# Editing a minibinder against PTS sugar transporter subunit IIB

The target is PTS sugar transporter subunit IIB from Entomospira.

Target sequence: MLRILLTCSGGMSSAMVVNALIKEGKNRGLEIESKAVGTADVAKELDSSKWDGILVAPQVRHMLDGLRPTAESHGVPIVAIKPQAYSPLGAKFLMEHLKEMNLID

Starting binder: SDEIRRREDEIIRRARAVVEELEEEDDEGAQLFAELLRSLIRELRQEDERNEEAVESFIEFLEALVKFILKYLKKLES

Every structure and binding outcome here is computed, and none has been checked by experiment.

## Around the target's Gln84, Met16 and His62

What does Phe68→Tyr do in the binder's helix 3, where the phenylalanine rests on the target's Gln84?

Prediction: The variant is more likely to bind, by the model, and becomes the template that further edits build on. Tyr68 keeps Gln84 and also reaches the target's Phe93, so the longer side chain may help, even though the binder's Glu43 and Glu60 give up polar contacts elsewhere.

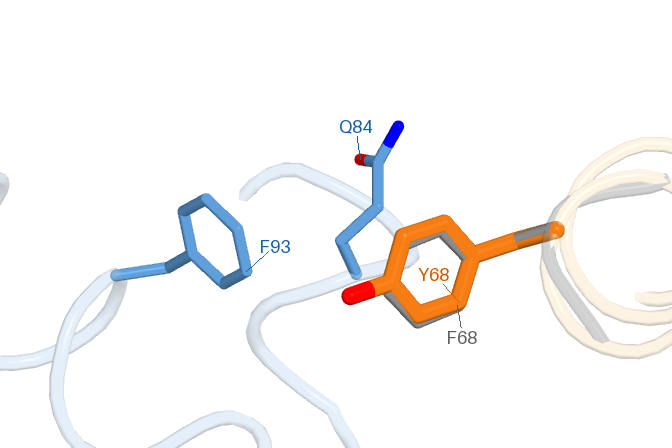
Phe68→Tyr beside Gln84 and Phe93, with the old side chain gray, the new one orange and target residues blue. Here and below, any dashes link polar atoms that lie close in one sampled model; only those that persist from model to model count as bonds in the text.

What about Glu35→Ala in helix 2, where the glutamate lies against the target's Met16?

Prediction: Modelled binding is about the same, and the template stays. Alanine only grazes Met16, suggesting that this contact contributes little.

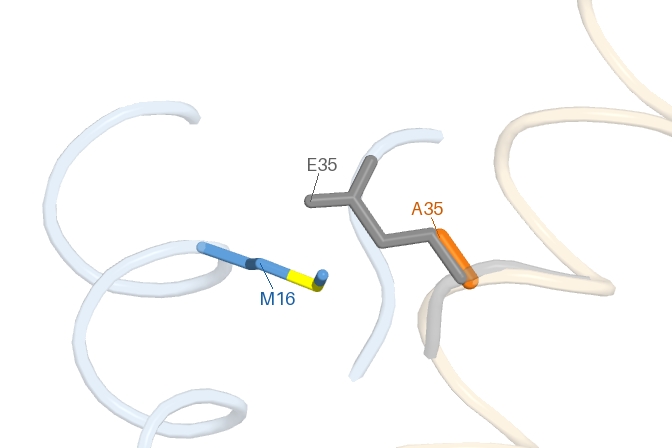
Glu35→Ala beside the target's Met16.

Does charge matter in Glu53→Lys, at a helix 3 position touching the target's His62?

Prediction: The model sees no real difference. Lysine leans on His62 too, so this contact seems not to need a particular charge.

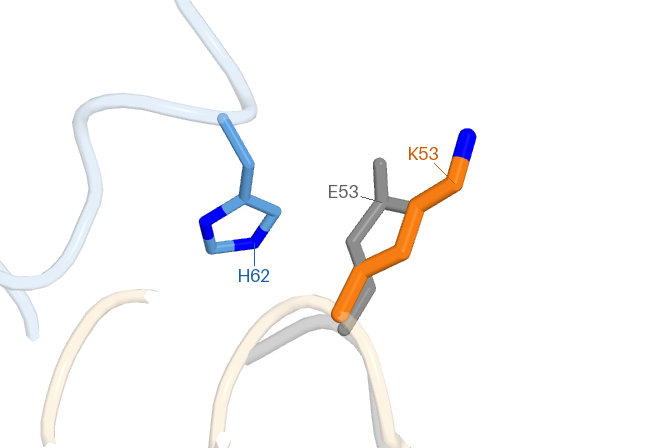
Glu53→Lys beside the target's His62.

How does Ala54→Val/Tyr72→Glu fare? In helix 3, Ala54 skims the target's Gln59 and His62, while Tyr72 contacts its Leu89.

Prediction: The pair is predicted to impair binding and is dropped. Val54 meets His62, but Glu72 has no lasting contact, and the binder's Ser39 loses its hydrogen bond to the target's Ser13 backbone. Replacing a ring with a charge beside leucine could be the cost, though neither edit is tried alone.

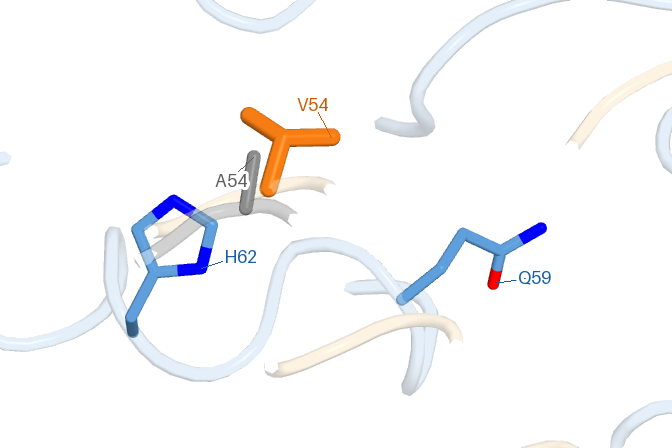
Ala54→Val with the target's Gln59 and His62.

## Helix 2 and the loop after it

What happens with Glu43→Tyr? This helix 2 glutamate sits against the target's Gly11 and hydrogen-bonds to the Met12 and Ser13 backbone and the Ser13 side chain.

Prediction: The variant is far less likely to bind, by the model, which cannot place it reliably. A carboxylate can accept several hydrogen bonds in a tight space, an arrangement that a bulky phenol probably cannot reproduce.

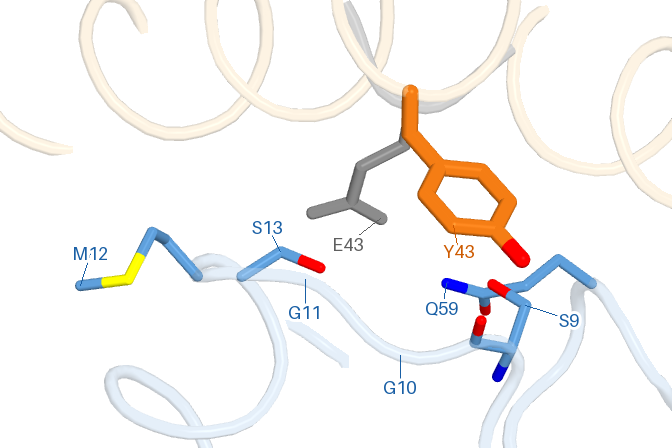
Glu43→Tyr laid onto the template's pose, with the target's Ser9 through Ser13 and Gln59.

And Glu47→Val, in the binder loop that just brushes the target's Ser9?

Prediction: This edit is predicted to improve binding and joins the template. Valine makes no consistent contact with the target, so the contacts do not explain the gain.

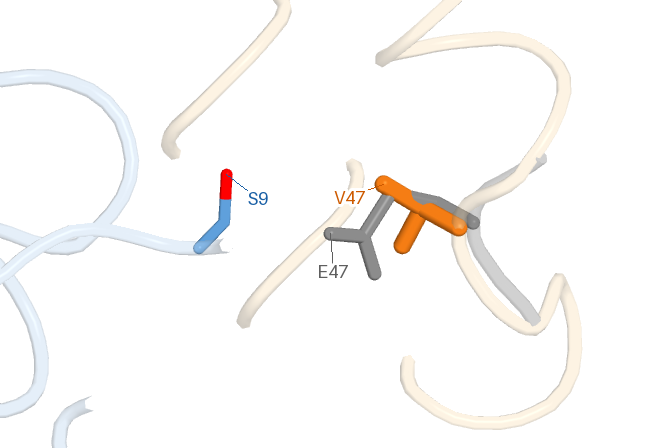
Glu47→Val near the target's Ser9.

What follows from Leu32→Ala, which shortens a helix 2 side chain resting on the target's Pro88?

Prediction: Expected binding hardly moves, so leucine stays. Alanine still touches Pro88, and a small group seems to be enough.

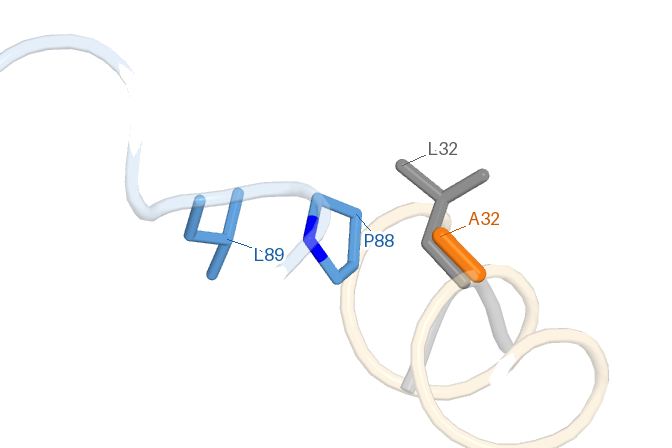
Leu32→Ala with the target's Pro88 and Leu89.

How about Leu32→Lys/Ser57→Leu? Leu32 covers the target's Pro88, while Ser57 in helix 3 touches and hydrogen-bonds to its His62.

Prediction: Together they are predicted to impair binding severely, and the binder adopts a different pose. Lys32 leaves Pro88, and Leu57 lands on the target's Pro58, Gln59, Pro83 and Tyr86, the patch held by the binder's Phe61 in the template. The new leucine may favor this rearrangement, but the lysine could share the blame.

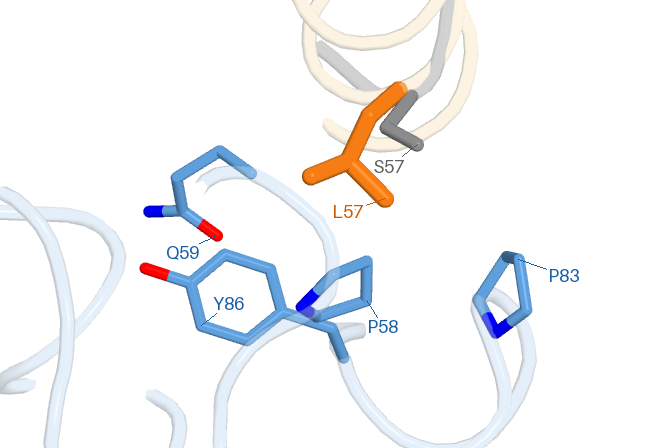
Ser57→Leu with the target's Pro58, Gln59, Pro83 and Tyr86, the old binder laid onto the new pose.

## Helix 3 against the target's Pro58 and Gln59

What comes of Glu53→Leu/Phe61→His? Glu53 touches the target's His62, and Phe61 nestles among its Pro58, Gln59, Pro83 and Tyr86.

Prediction: By the model, this variant is less likely to bind, and it is set aside. Both replacements keep their partners, while the binder's Ser57 gains Gln59 and its Ser39 loses the bond to Ser13. A smaller, more polar ring may suit the prolines and tyrosine less well, though the effect of Leu53 cannot be separated out.

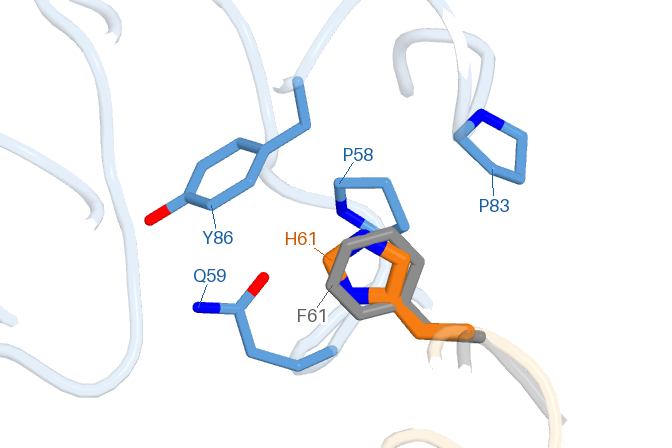
Phe61→His among the target's Pro58, Gln59, Pro83 and Tyr86.

What does Phe58→Ile do where the binder's ring lies on the target's Gln59?

Prediction: Predicted binding is impaired, so phenylalanine stays. Isoleucine still meets Gln59, but helix 2 changes its grip. The binder's Leu40 and Glu43 gain contacts, while Glu35 leaves Met16, Leu36 leaves Pro88 and Ser39 loses its Ser13 bond. Isoleucine's branch close to the backbone may disturb how the helices fit together.

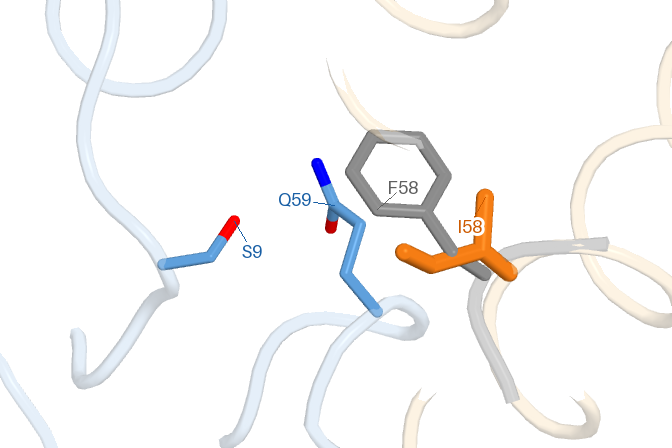
Phe58→Ile with the target's Ser9 and Gln59.

What about Phe61→Pro, at the helix 3 position facing the target's Pro58, Gln59, Pro83 and Tyr86?

Prediction: The model makes binding much less likely and finds no dependable pose. Proline removes the ring and cannot donate a backbone hydrogen bond, so it probably damages both the packing and the helix.

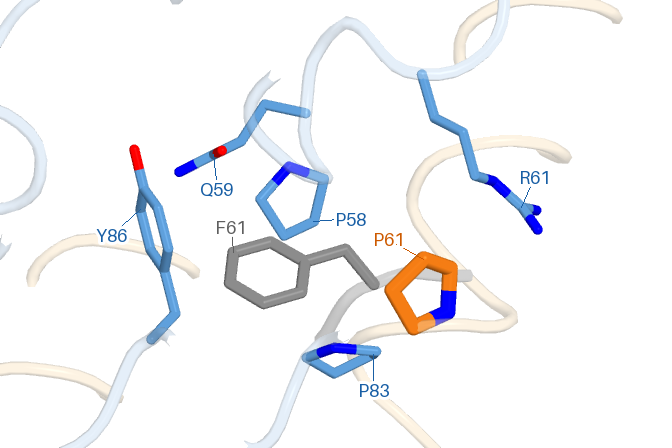
Phe61→Pro with the target's Pro58, Gln59, Arg61, Pro83 and Tyr86.

How does Ala54→Ser/Phe58→Tyr compare? Ala54 only just reaches the target's Gln59 and His62, and Phe58 sits on Gln59.

Prediction: The pair leaves predicted binding roughly level and is not kept. Ser54 hydrogen-bonds to His62 and Tyr58 stays on Gln59. The binder's Ser39 again loses its bond, so that loss alone seems a poor explanation for the earlier setbacks.

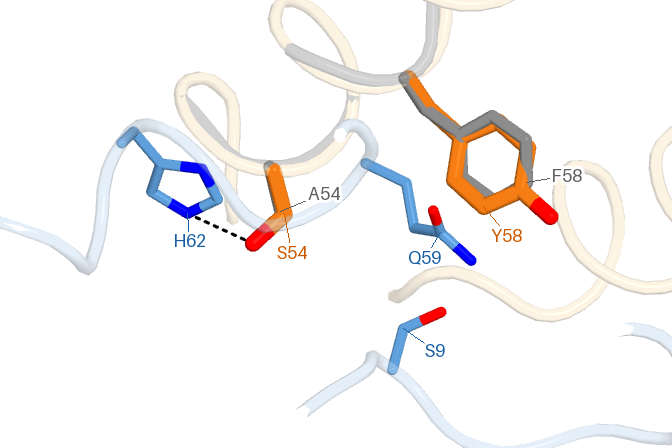
Phe58→Tyr and Ala54→Ser with the target's Ser9, Gln59 and His62.

## Facing the target's Pro88, Met16 and His62

Does Leu32→Met matter where helix 2 meets the target's Pro88?

Prediction: Binding is about as likely as before, by the model. Methionine reaches Leu89 as well as Pro88, but side-chain length seems to count for little here.

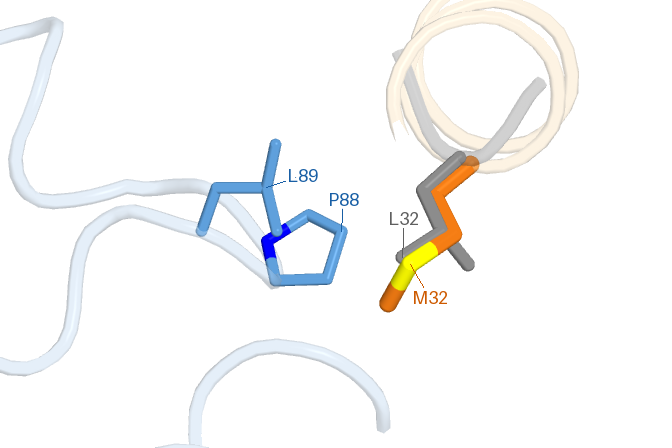
Leu32→Met with the target's Pro88 and Leu89.

What happens with Leu36→Phe, in helix 2 among the target's Met16, Tyr86, Ser87 and Pro88?

Prediction: The edit is predicted to improve binding, and the template takes it on. Phenylalanine retains those partners and adds Ser13 and Val17. The larger ring probably fills this mostly nonpolar hollow more completely.

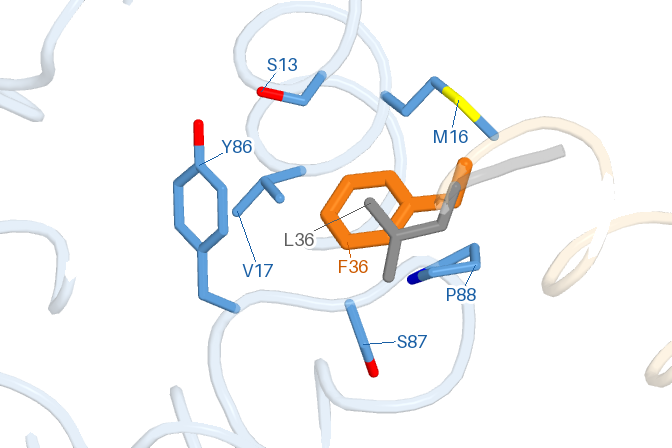
Leu36→Phe among the target's Ser13, Met16, Val17, Tyr86, Ser87 and Pro88.

And Ser57→Asp, replacing a helix 3 serine that touches the target's Gln59 and His62 and hydrogen-bonds to the latter?

Prediction: No clear change in binding is expected, and serine remains. Aspartate keeps these contacts and adds hydrogen bonds to the Arg61 and His62 backbone. The cost of stripping water from its charge may offset them.

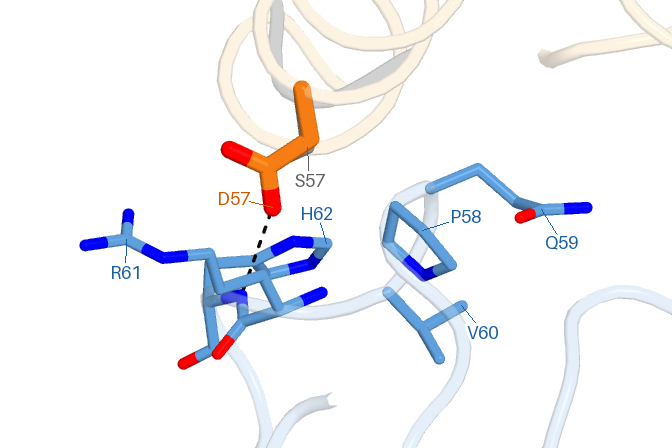
Ser57→Asp with the target's Pro58 through His62.

What does the charge reversal Glu35→Lys do beside the target's Met16?

Prediction: Modelled binding holds steady. Lysine lies on Met16 as glutamate did, and taken with the alanine variant, this suggests a permissive position.

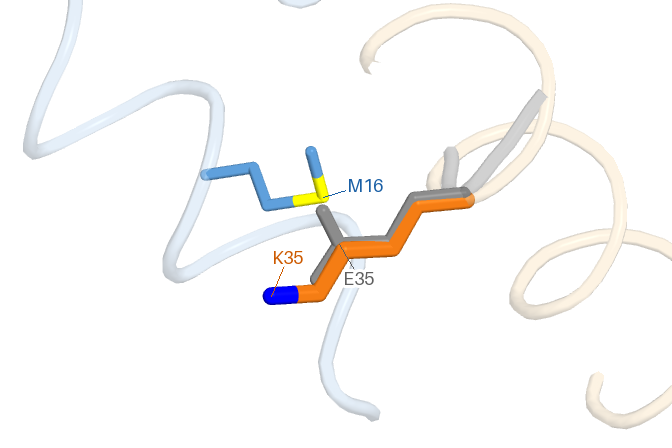
Glu35→Lys beside the target's Met16.

## Along the binder's helices 2 and 3

How does Ser39→Ala/Ala54→Glu fare? In the template, Ser39 lightly brushes the target's Met12 and Ser13, as Ala54 does its Gln59 and His62.

Prediction: This variant is more likely to bind, by the model, and both edits enter the template. Ala39 remains at the fringe, while Glu54 settles against His62 and the binder's Ser57 packs less against that ring. Glutamate's reach or alanine's preference for helices could help, but neither edit is isolated.

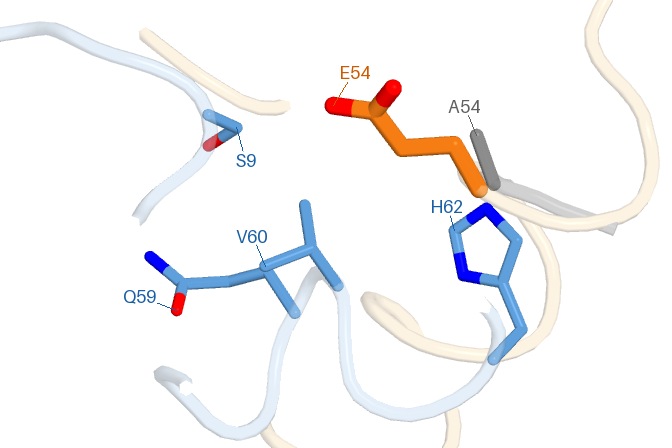
Ala54→Glu with the target's Ser9, Gln59, Val60 and His62.

What about Glu63→Thr/Lys71→Gly, at helix 3 positions with no regular target contact?

Prediction: Predicted binding is essentially unchanged, and the pair is not kept. Neither replacement engages the target, which probably explains the indifference.

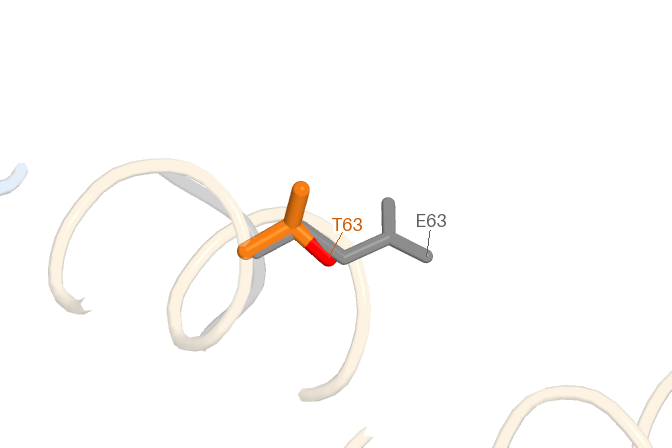
Glu63→Thr, with no target residue close enough to draw.

What does Phe58→Asn do to the binder's contact with the target's Gln59?

Prediction: The model finds binding neither more nor less likely, so the template stands. Asparagine still touches Gln59. A ring appears unnecessary, which fits the idea that isoleucine's trouble is its shape.

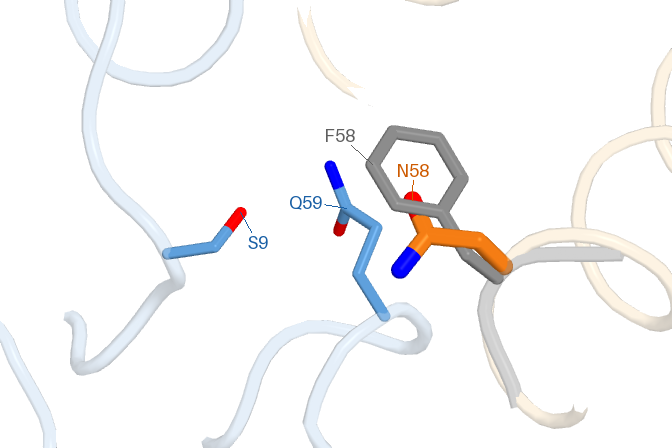
Phe58→Asn with the target's Ser9 and Gln59.

## What this target wants

The best design carries Leu36→Phe/Ser39→Ala/Glu47→Val/Ala54→Glu/Phe68→Tyr. By the model, it is far more likely to bind than the starting binder, and its interface is confidently predicted.

Final binder: SDEIRRREDEIIRRARAVVEELEEEDDEGAQLFAEFLRALIRELRQVDERNEEEVESFIEFLEALVKYILKYLKKLES

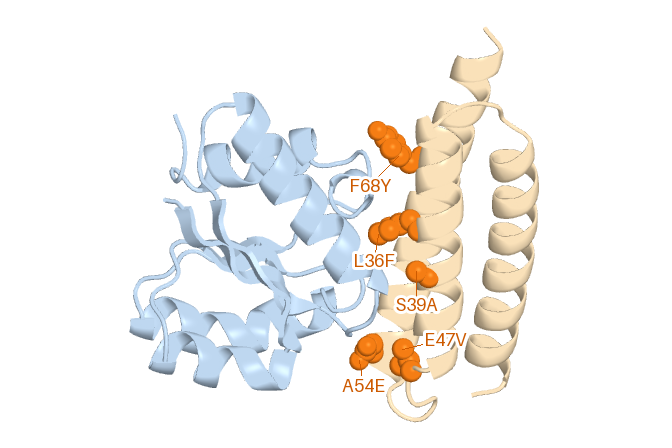
The final complex, with the target pale blue, the binder pale orange and side chains that differ from the start as orange spheres.

The predictions favor aromatic side chains at the heart of the interface: Phe36 between the target's Met16, Val17 and Pro88, Phe61 against its prolines and Tyr86, and Tyr68 by its Gln84 and Phe93. On the polar side, they favor Glu43 bonding to the target's Met12 and Ser13, and a small hydrogen-bonding residue, serine or aspartate, at binder position 57 beside His62. Val47 is favored for reasons the contacts leave open, and Ala39 and Glu54 are supported only as a pair.

Binder positions 32, 35 and 53 look more forgiving, and extra contacts do not always help. The predictions argue against tyrosine at 43, proline at 61 and isoleucine at 58. Lys32 with Leu57, Leu53 with His61, and Val54 with Glu72 are also disfavored, each only as a combination.